# Nanobody edits against an Aureispira SmpA/OmlA protein

The target was the lipoprotein SmpA/OmlA domain-containing protein from Aureispira.

Target sequence: MKYLIYLVLFLFLLQSCNSAPLGPSDQELSTMTRFEKWASLEAGMSEENVFRILGEPSSKRVWAGQTSYKFECFTCKTTFNKNNELWSWFGPSEKLK

Starting nanobody, numbered sequentially: QVQLVESGGGLVQAGGSLRLSCAASESISSFNAVGWFRQAPGPEREFVATIRWFRGSTYYRNSVKGRFTISRDNAKNTVYLQMNNMKPEDTAVYYCAAQVVAGGNHEEYFDYWGQGTQVTVSS

The predicted pose of the binder on its target:
């Protein structure tokens, strides 16, 4: 009984160290532009939350343990690492004037 | 083009504090993120912290969490790195960088870079 309690506490601590960024709520998303949605992405986000924010990707590529998704705009792409955490992304092209 | 100028580097004793500033020649609200990187002796720069335009979300390398705080002042076009409880392993050249096109916390995804400011932590 004691060891099960310690194991449960240990597992609980591991779970609380693994939270991923959630991003905007669905209500917030309903008023956001495409640029704002791409700007809201954070490293570590799950695929599920990225697709909730951006919508469905148009294609998928898996290579060397990474997964990349293309989206509707010419440069729009996300890349996830081996742990399915958002690693990098490119949104709509914007240039500083 | 965008210019980033770091200041506030110098010598500090272990356990001390230092605040770095990064002044941008244009509005920092037009970047997706501004971040700090550092390079100790060795081949690679390492990520330290970023602050994102959207909601001011912050992200830190694990070894500086709880000791360093990134913040911004949009009116002054300036991003800050408050470094508390500094350790000798924090010794490095610190670079400010701005992200316009890509996302991610790796140096290859940052478009504009400052010249760097030396930070030295004596034991």
């Amino acid at each position: 009984m004691k060891y099960l309690i310690y194991l449960v506490l240990f597992l609980f601590l591991l779970q609380s160290c693994n939270s991923a960024p959630l991003g905007p709520s669905d209500q917030e998303l309903s008023t956001m532009t495409r640029f704002e949605k791409w700007a809201s992405l954070e490293a570590g986000m799950s695929e599920e939350n990225v697709f909730r924010i951006l919508g469905e990707p148009s294609s998928k590529r898996v290579w060397a343990g990474q997964t990349s998704y293309k989206f509707e705009c010419f440069t729009c792409k996300t890349t996830f690492n081996k742990n399915n955490e958002l690693w990098s992304w490119f949104g709509p092209s914007e240039k500083l004037k | 083009q965008v210019q980033l100028v770091e200041s506030g580097g110098g010598l500090v004793q272990a356990g001390g504090s230092l605040r770095l500033s990064c002044a941008a020649s244009e509005s920092i609200s037009s970047f997706n993120a501004v971040g700090w990187f550092r390079q100790a002796p060795g081949p690679e720069r390492e990520f330290v912290a970023t602050i994102r335009w959207f909601r001011g979300s912050t992200y830190y390398r694990n070894s500086v969490k709880g000791r360093f705080t990134i913040s911004r002042d949009n009116a002054k076009n300036t991003v800050y790195l408050q470094m508390n409880n500094m350790k000798p392993e924090d010794t490095a050249v610190y670079y400010c960088a701005a992200q316009v096109v890509a996302g991610g916390n790796h140096e290859e995804y940052f478009d504009y870079w400052g010249q760097g400011t030396q930070v030295t932590v004596s034991s």

All structures and binding effects described here were predicted computationally rather than measured.

## 1. G104S

With G104S in CDR3, the binder was predicted to grip the target far better. Glycine had only brushed the target strand W87–W89. Serine packed against target S88 and W89 and hydrogen-bonded to the W89 backbone through both its backbone and its hydroxyl, probably anchoring the loop. Binder N32 and W53 also gained packing against target F35. This variant became the parent sequence.

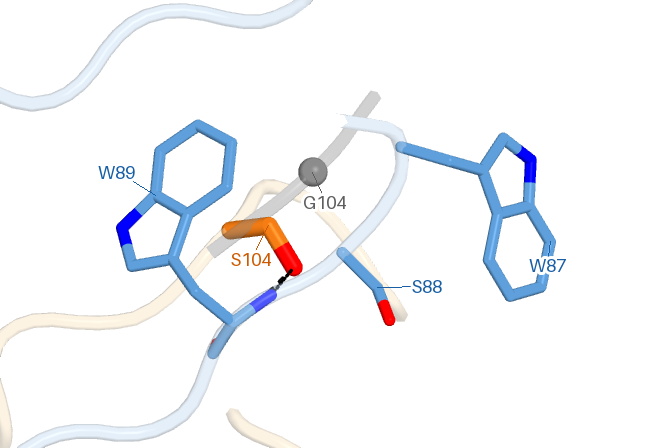
G104S beside target W87, S88 and W89, with the old side chain gray, the new one orange and target residues blue. The close-ups each come from a single predicted structure, whose polar contacts are dashed; a bond that most other predictions lack is treated as absent in the text.

## 2. V101Y

Predicted binding went up with V101Y in CDR3. Valine had rested against target F90 and G91, whereas tyrosine kept F90 and reached P92 and S93. Covering more of this target loop may explain the gain. The edit was carried forward.

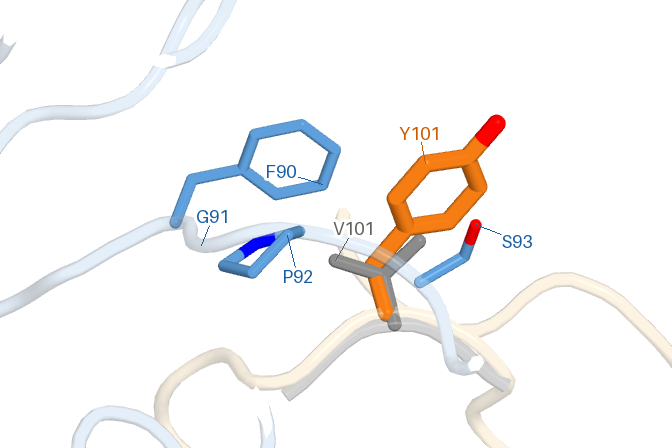
V101Y with target F90, G91, P92 and S93.

## 3. R52Y/R55H/V100Y/Y109F

Modelled binding under R52Y/R55H/V100Y/Y109F was severely impaired, and the variant was dropped. In the parent sequence, R55 had formed a salt bridge with target E28, and Y109 had packed against target W89 and F90. Binder R52 and V100 had made only glancing contacts. No reliable pose emerged, so the loss could not be traced to one edit.

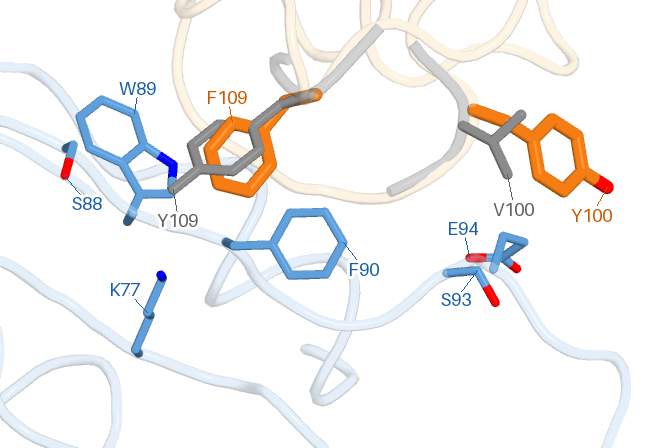
Y109F and V100Y overlaid on the parent pose, near target S88–F90 and S93.

## 4. R52K/F54H/Y101D/Y109L

With R52K/F54H/Y101D/Y109L, the binder was expected to grip far worse and could not be placed with confidence. Three aromatic side chains at the interface were replaced, including F54 in CDR2, which had lain against target M32, A39 and S40. Lost packing was a plausible cause. None of the edits was kept.

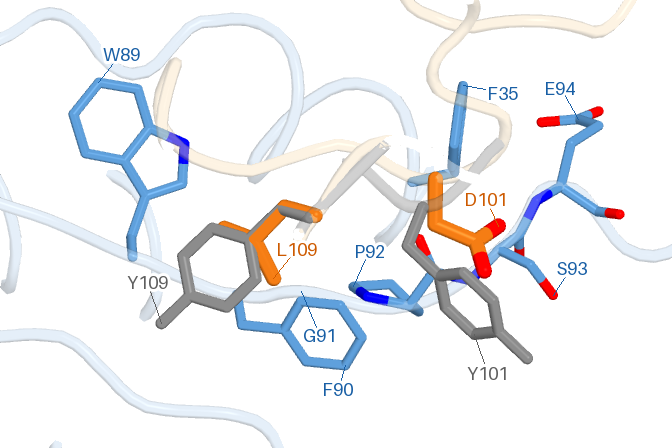
Y101D and Y109L overlaid on the parent pose, near target F35 and W89–E94.

## 5. Y59F/G103L/S104T/Y109H

Computed binding fell sharply with Y59F/G103L/S104T/Y109H, and the parent sequence stayed. Binder positions 103 and 104 had run alongside target S88–G91, where leucine and branched threonine may have been too bulky. Without a dependable pose, this remained a guess.

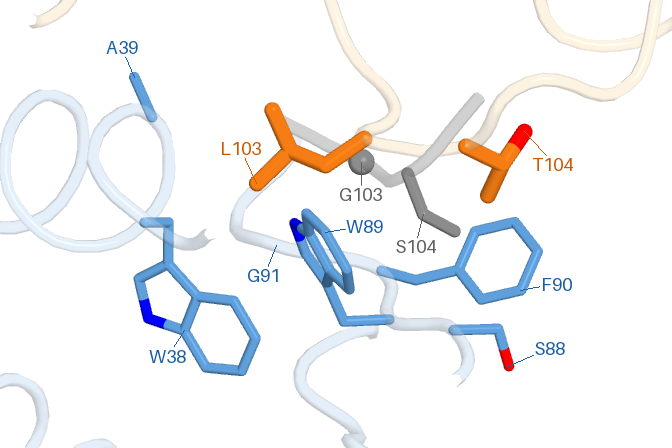
S104T and G103L with target W38, A39 and S88–G91.

## 6. F54I/A102V/S104P/Y109F

Binding under F54I/A102V/S104P/Y109F was predicted to be greatly impaired, and the variant, whose pose was uncertain, was discarded. Binder A102 and S104 had both made backbone hydrogen bonds to the target. Proline lacks serine's amide hydrogen and hydroxyl, and valine needs more room than alanine, but neither effect was isolated.

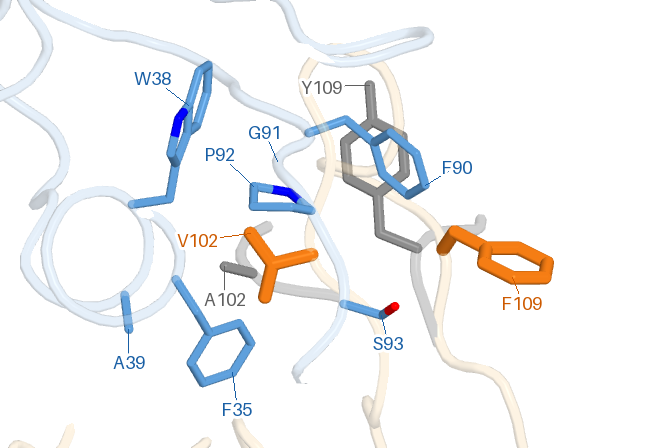
A102V and Y109F overlaid on the parent pose, near target F35, W38, A39 and F90–S93.

## 7. N32G/F54Y/S104V/Y109H

With N32G/F54Y/S104V/Y109H, the modelled binder gripped the target worse. Binder V104 lacked serine's hydrogen bonds to target W89, G32 only grazed target F35, and H109 retained target F90 but not W89. The pose shifted, bringing binder V2, S30 and F31 against target L96, while binder Y54 hydrogen-bonded to target E28. These new contacts apparently did not offset the losses. The parent sequence was retained.

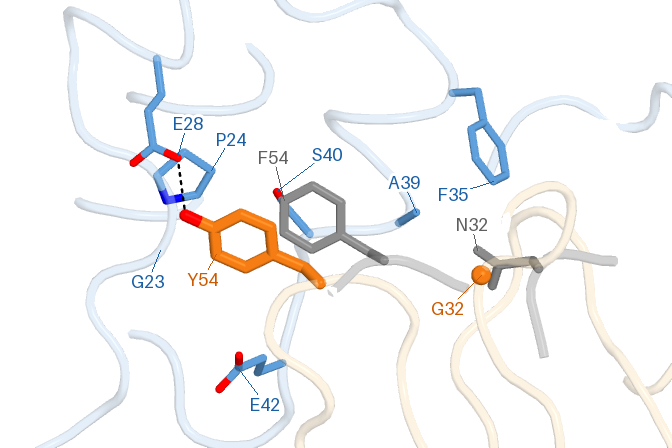
F54Y and N32G with target residues including P24, E28, F35 and S40.

## 8. R52K

Predicted binding stayed about level with R52K in CDR2. Arginine had only skimmed target W89. Lysine hydrogen-bonded to the backbone of target A39 and L41, and binder Y59 gained packing against target E42. The extra contacts brought no clear benefit, and the edit was not adopted here.

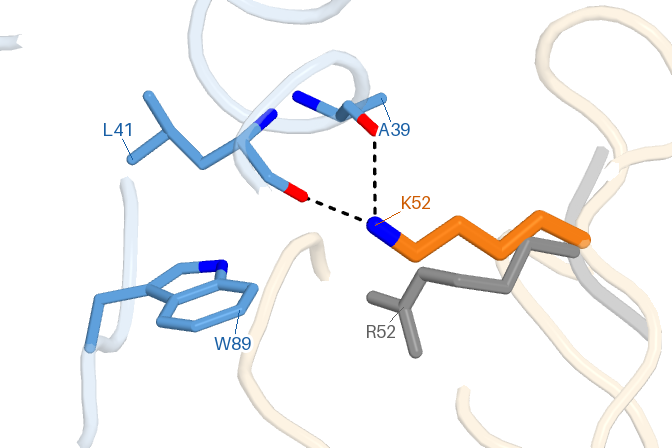
R52K with target A39, L41 and W89.

## 9. S104R

Computed binding under S104R was severely impaired, leaving no trustworthy pose. Serine's short side chain had bonded directly to the backbone of target W89, a role that long, charged arginine probably could not fill. Serine was kept.

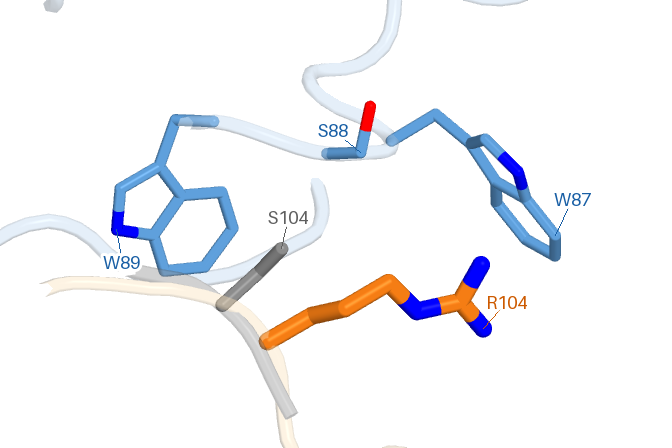
S104R with target W87, S88 and W89.

## 10. N32Y

With N32Y in CDR1, the binder was predicted to grip far worse. Asparagine had packed against F35 on the target helix. Tyrosine met target A39 instead, and binder A102 lost its own contact with that residue, suggesting that the ring crowded CDR3. The edit was rejected.

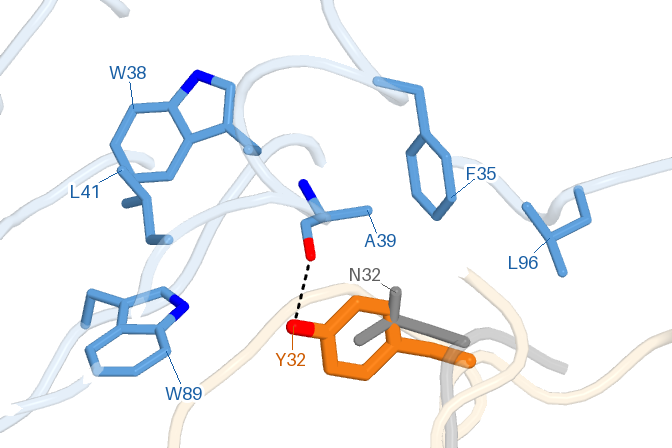
N32Y with target residues including F35, W38 and A39.

## 11. R52K/Y101T/G103S/D111Q

Modelled binding rose with R52K/Y101T/G103S/D111Q, which became the parent sequence. Where glycine had made only light contact, binder S103 packed against target F90 and hydrogen-bonded to the target G91 backbone. Binder T101 preserved tyrosine's packing partners, K52 repeated its bonds from variant 8, and position 111 still made no lasting contact. The new serine bond was a plausible contributor, but no variant tested it alone.

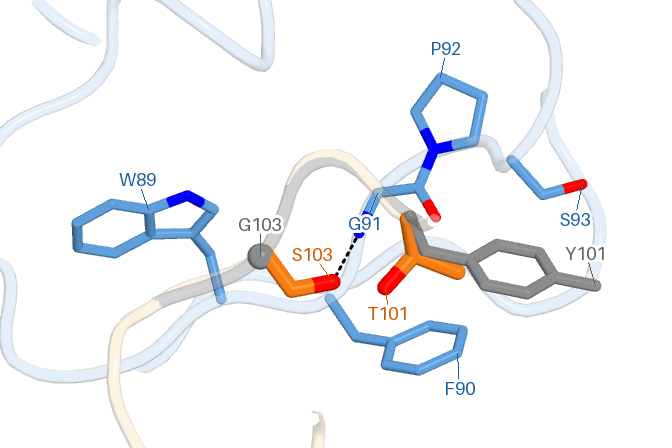
Y101T and G103S with target W89–S93.

## 12. T101V

Binding under T101V was predicted to be impaired, so threonine stayed. Valine kept target F90 and S93 but touched G91 in place of P92, and binder Y109 lost target W89. As in variant 2, valine did less well than a hydroxyl-bearing residue that reached target P92. That contact or the added polarity may have mattered more than size.

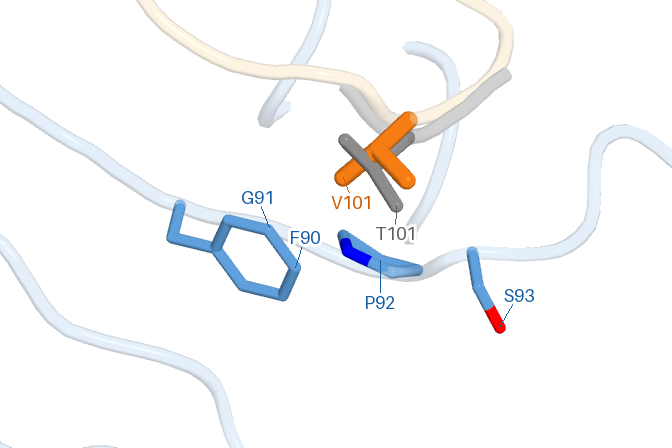
T101V with target F90–S93.

## 13. A102L

With A102L in CDR3, the binder's computed grip was far worse. Leucine kept alanine's packing against target F35, W38 and A39 and its backbone bonds to target G91 and P92, and added packing against the latter pair. However, binder N32 and W53 both lost target F35. The larger side chain probably wedged these neighbours away from the helix. Alanine was retained.

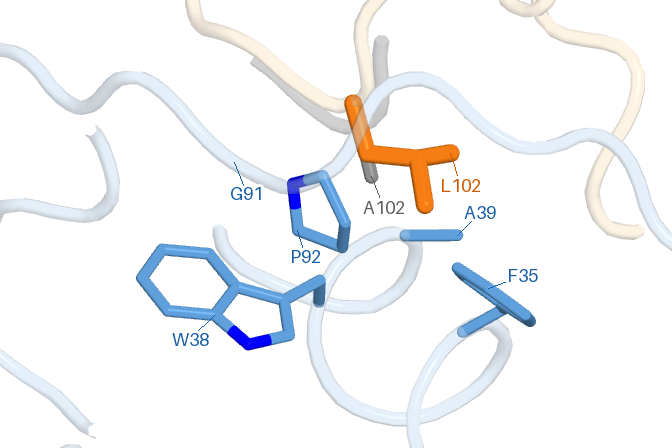
A102L with target F35, W38, A39, G91 and P92.

## 14. Y109P

Predicted binding went down with Y109P in CDR3. Tyrosine had lain against the aromatic target residues W89 and F90, whereas proline made no persistent contact. Binder N32 and W53 lost target F35, while binder V2 and F31 picked up target L96, suggesting a wider rearrangement. The edit was dropped.

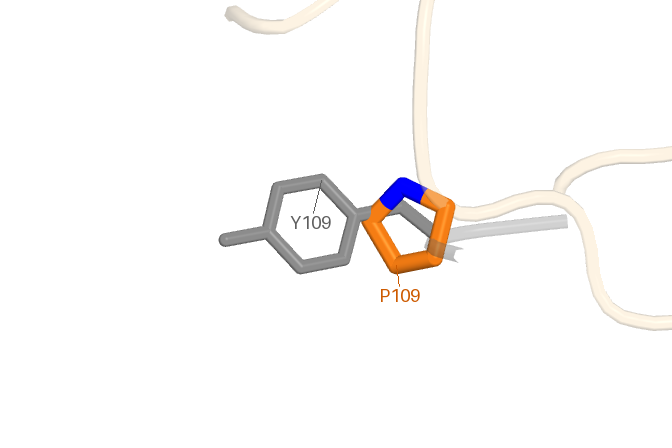
Y109P with the old binder overlaid on the new pose and no target residue near enough to draw.

## 15. K52R

Modelled binding under K52R was roughly preserved. Arginine gave up lysine's bonds to the backbone of target A39 and L41, and binder Y59 lost target E42. This mirrored variant 8 and implied that these contacts added little overall. Lysine stayed in the parent sequence.

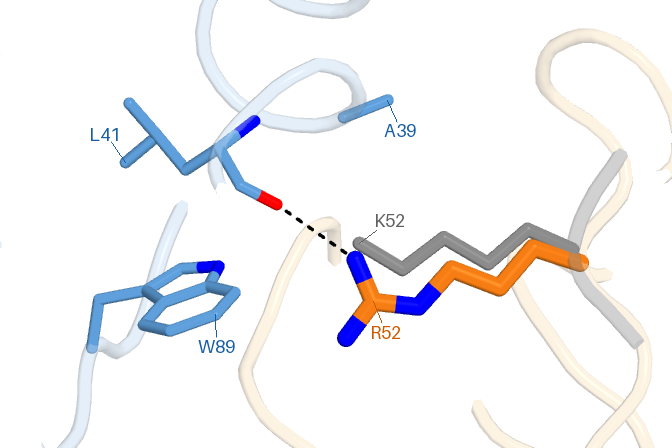
K52R with target A39, L41 and W89.

## 16. S104L

With S104L, the binder was expected to grip the target far worse. Leucine still packed against target S88 and W89 and kept the backbone pairing, but could not replace the hydroxyl's hydrogen bond. Binder N32, Y59 and H106 also lost packing contacts, perhaps because of the added bulk. The edit was not kept.

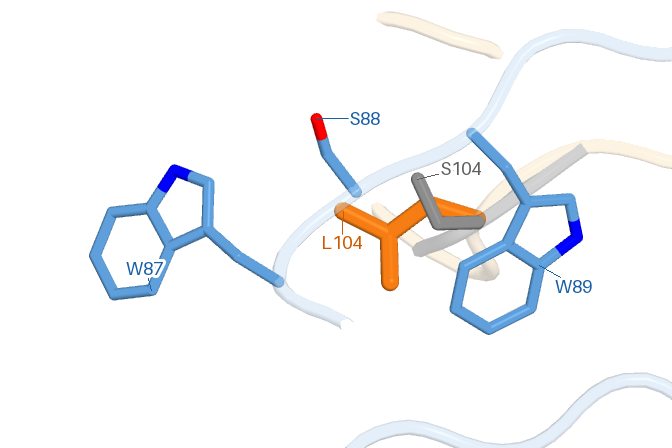
S104L with target W87, S88 and W89.

## 17. S104I

Computed binding dropped steeply with S104I, and serine remained. Isoleucine likewise kept the backbone pairing with target W89 but lacked the side-chain bond, while binder Y59, H106 and Y109 lost contacts. Since glycine had also fared much worse than serine, small size alone seemed insufficient here.

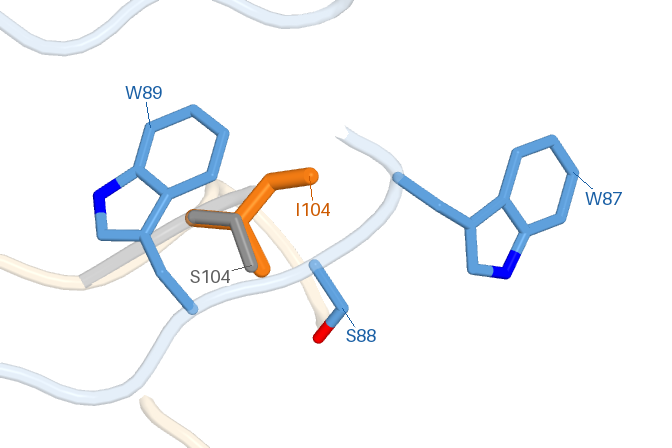
S104I with target W87, S88 and W89.

## The best design and what the target wants

The best design was variant 11, which carried R52K/V101T/G103S/G104S/D111Q relative to the start. It was predicted to bind far better than the starting nanobody, with a confidently modelled interface.

Final sequence: QVQLVESGGGLVQAGGSLRLSCAASESISSFNAVGWFRQAPGPEREFVATIKWFRGSTYYRNSVKGRFTISRDNAKNTVYLQMNNMKPEDTAVYYCAAQVTASSNHEEYFQYWGQGTQVTVSS

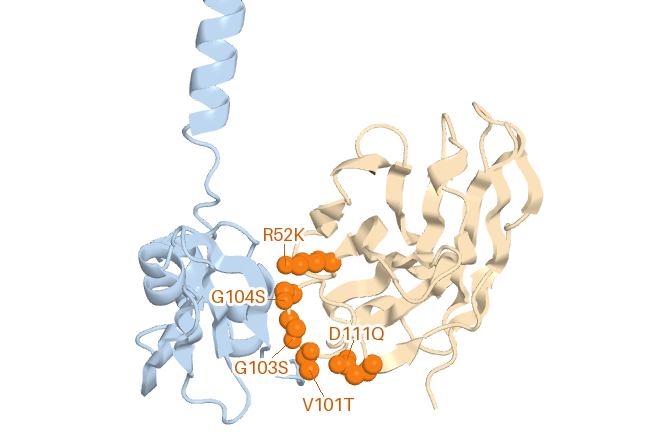
The final complex, with the target pale blue, the binder pale orange and side chains that differ from the start as orange spheres.

The predictions favored a CDR3 of small residues hydrogen-bonded along the backbone of target W89–P92. Serine was strongly preferred at binder position 104, as was alanine over leucine at 102, while serine at 103 had support only in combination. Threonine or tyrosine suited binder position 101, and tyrosine at 109 supplied aromatic packing against target W89 and F90.

Around this core, binder N32, W53 and F54 covered the target helix from F35 to S40, and binder R55 paired with target E28, although only N32 among these was tested alone. Binder position 52 accepted lysine or arginine. The predictions argued against bulky side chains at binder positions 32, 102 and 104, proline at 109, and new contacts gained at the expense of packing against target F35.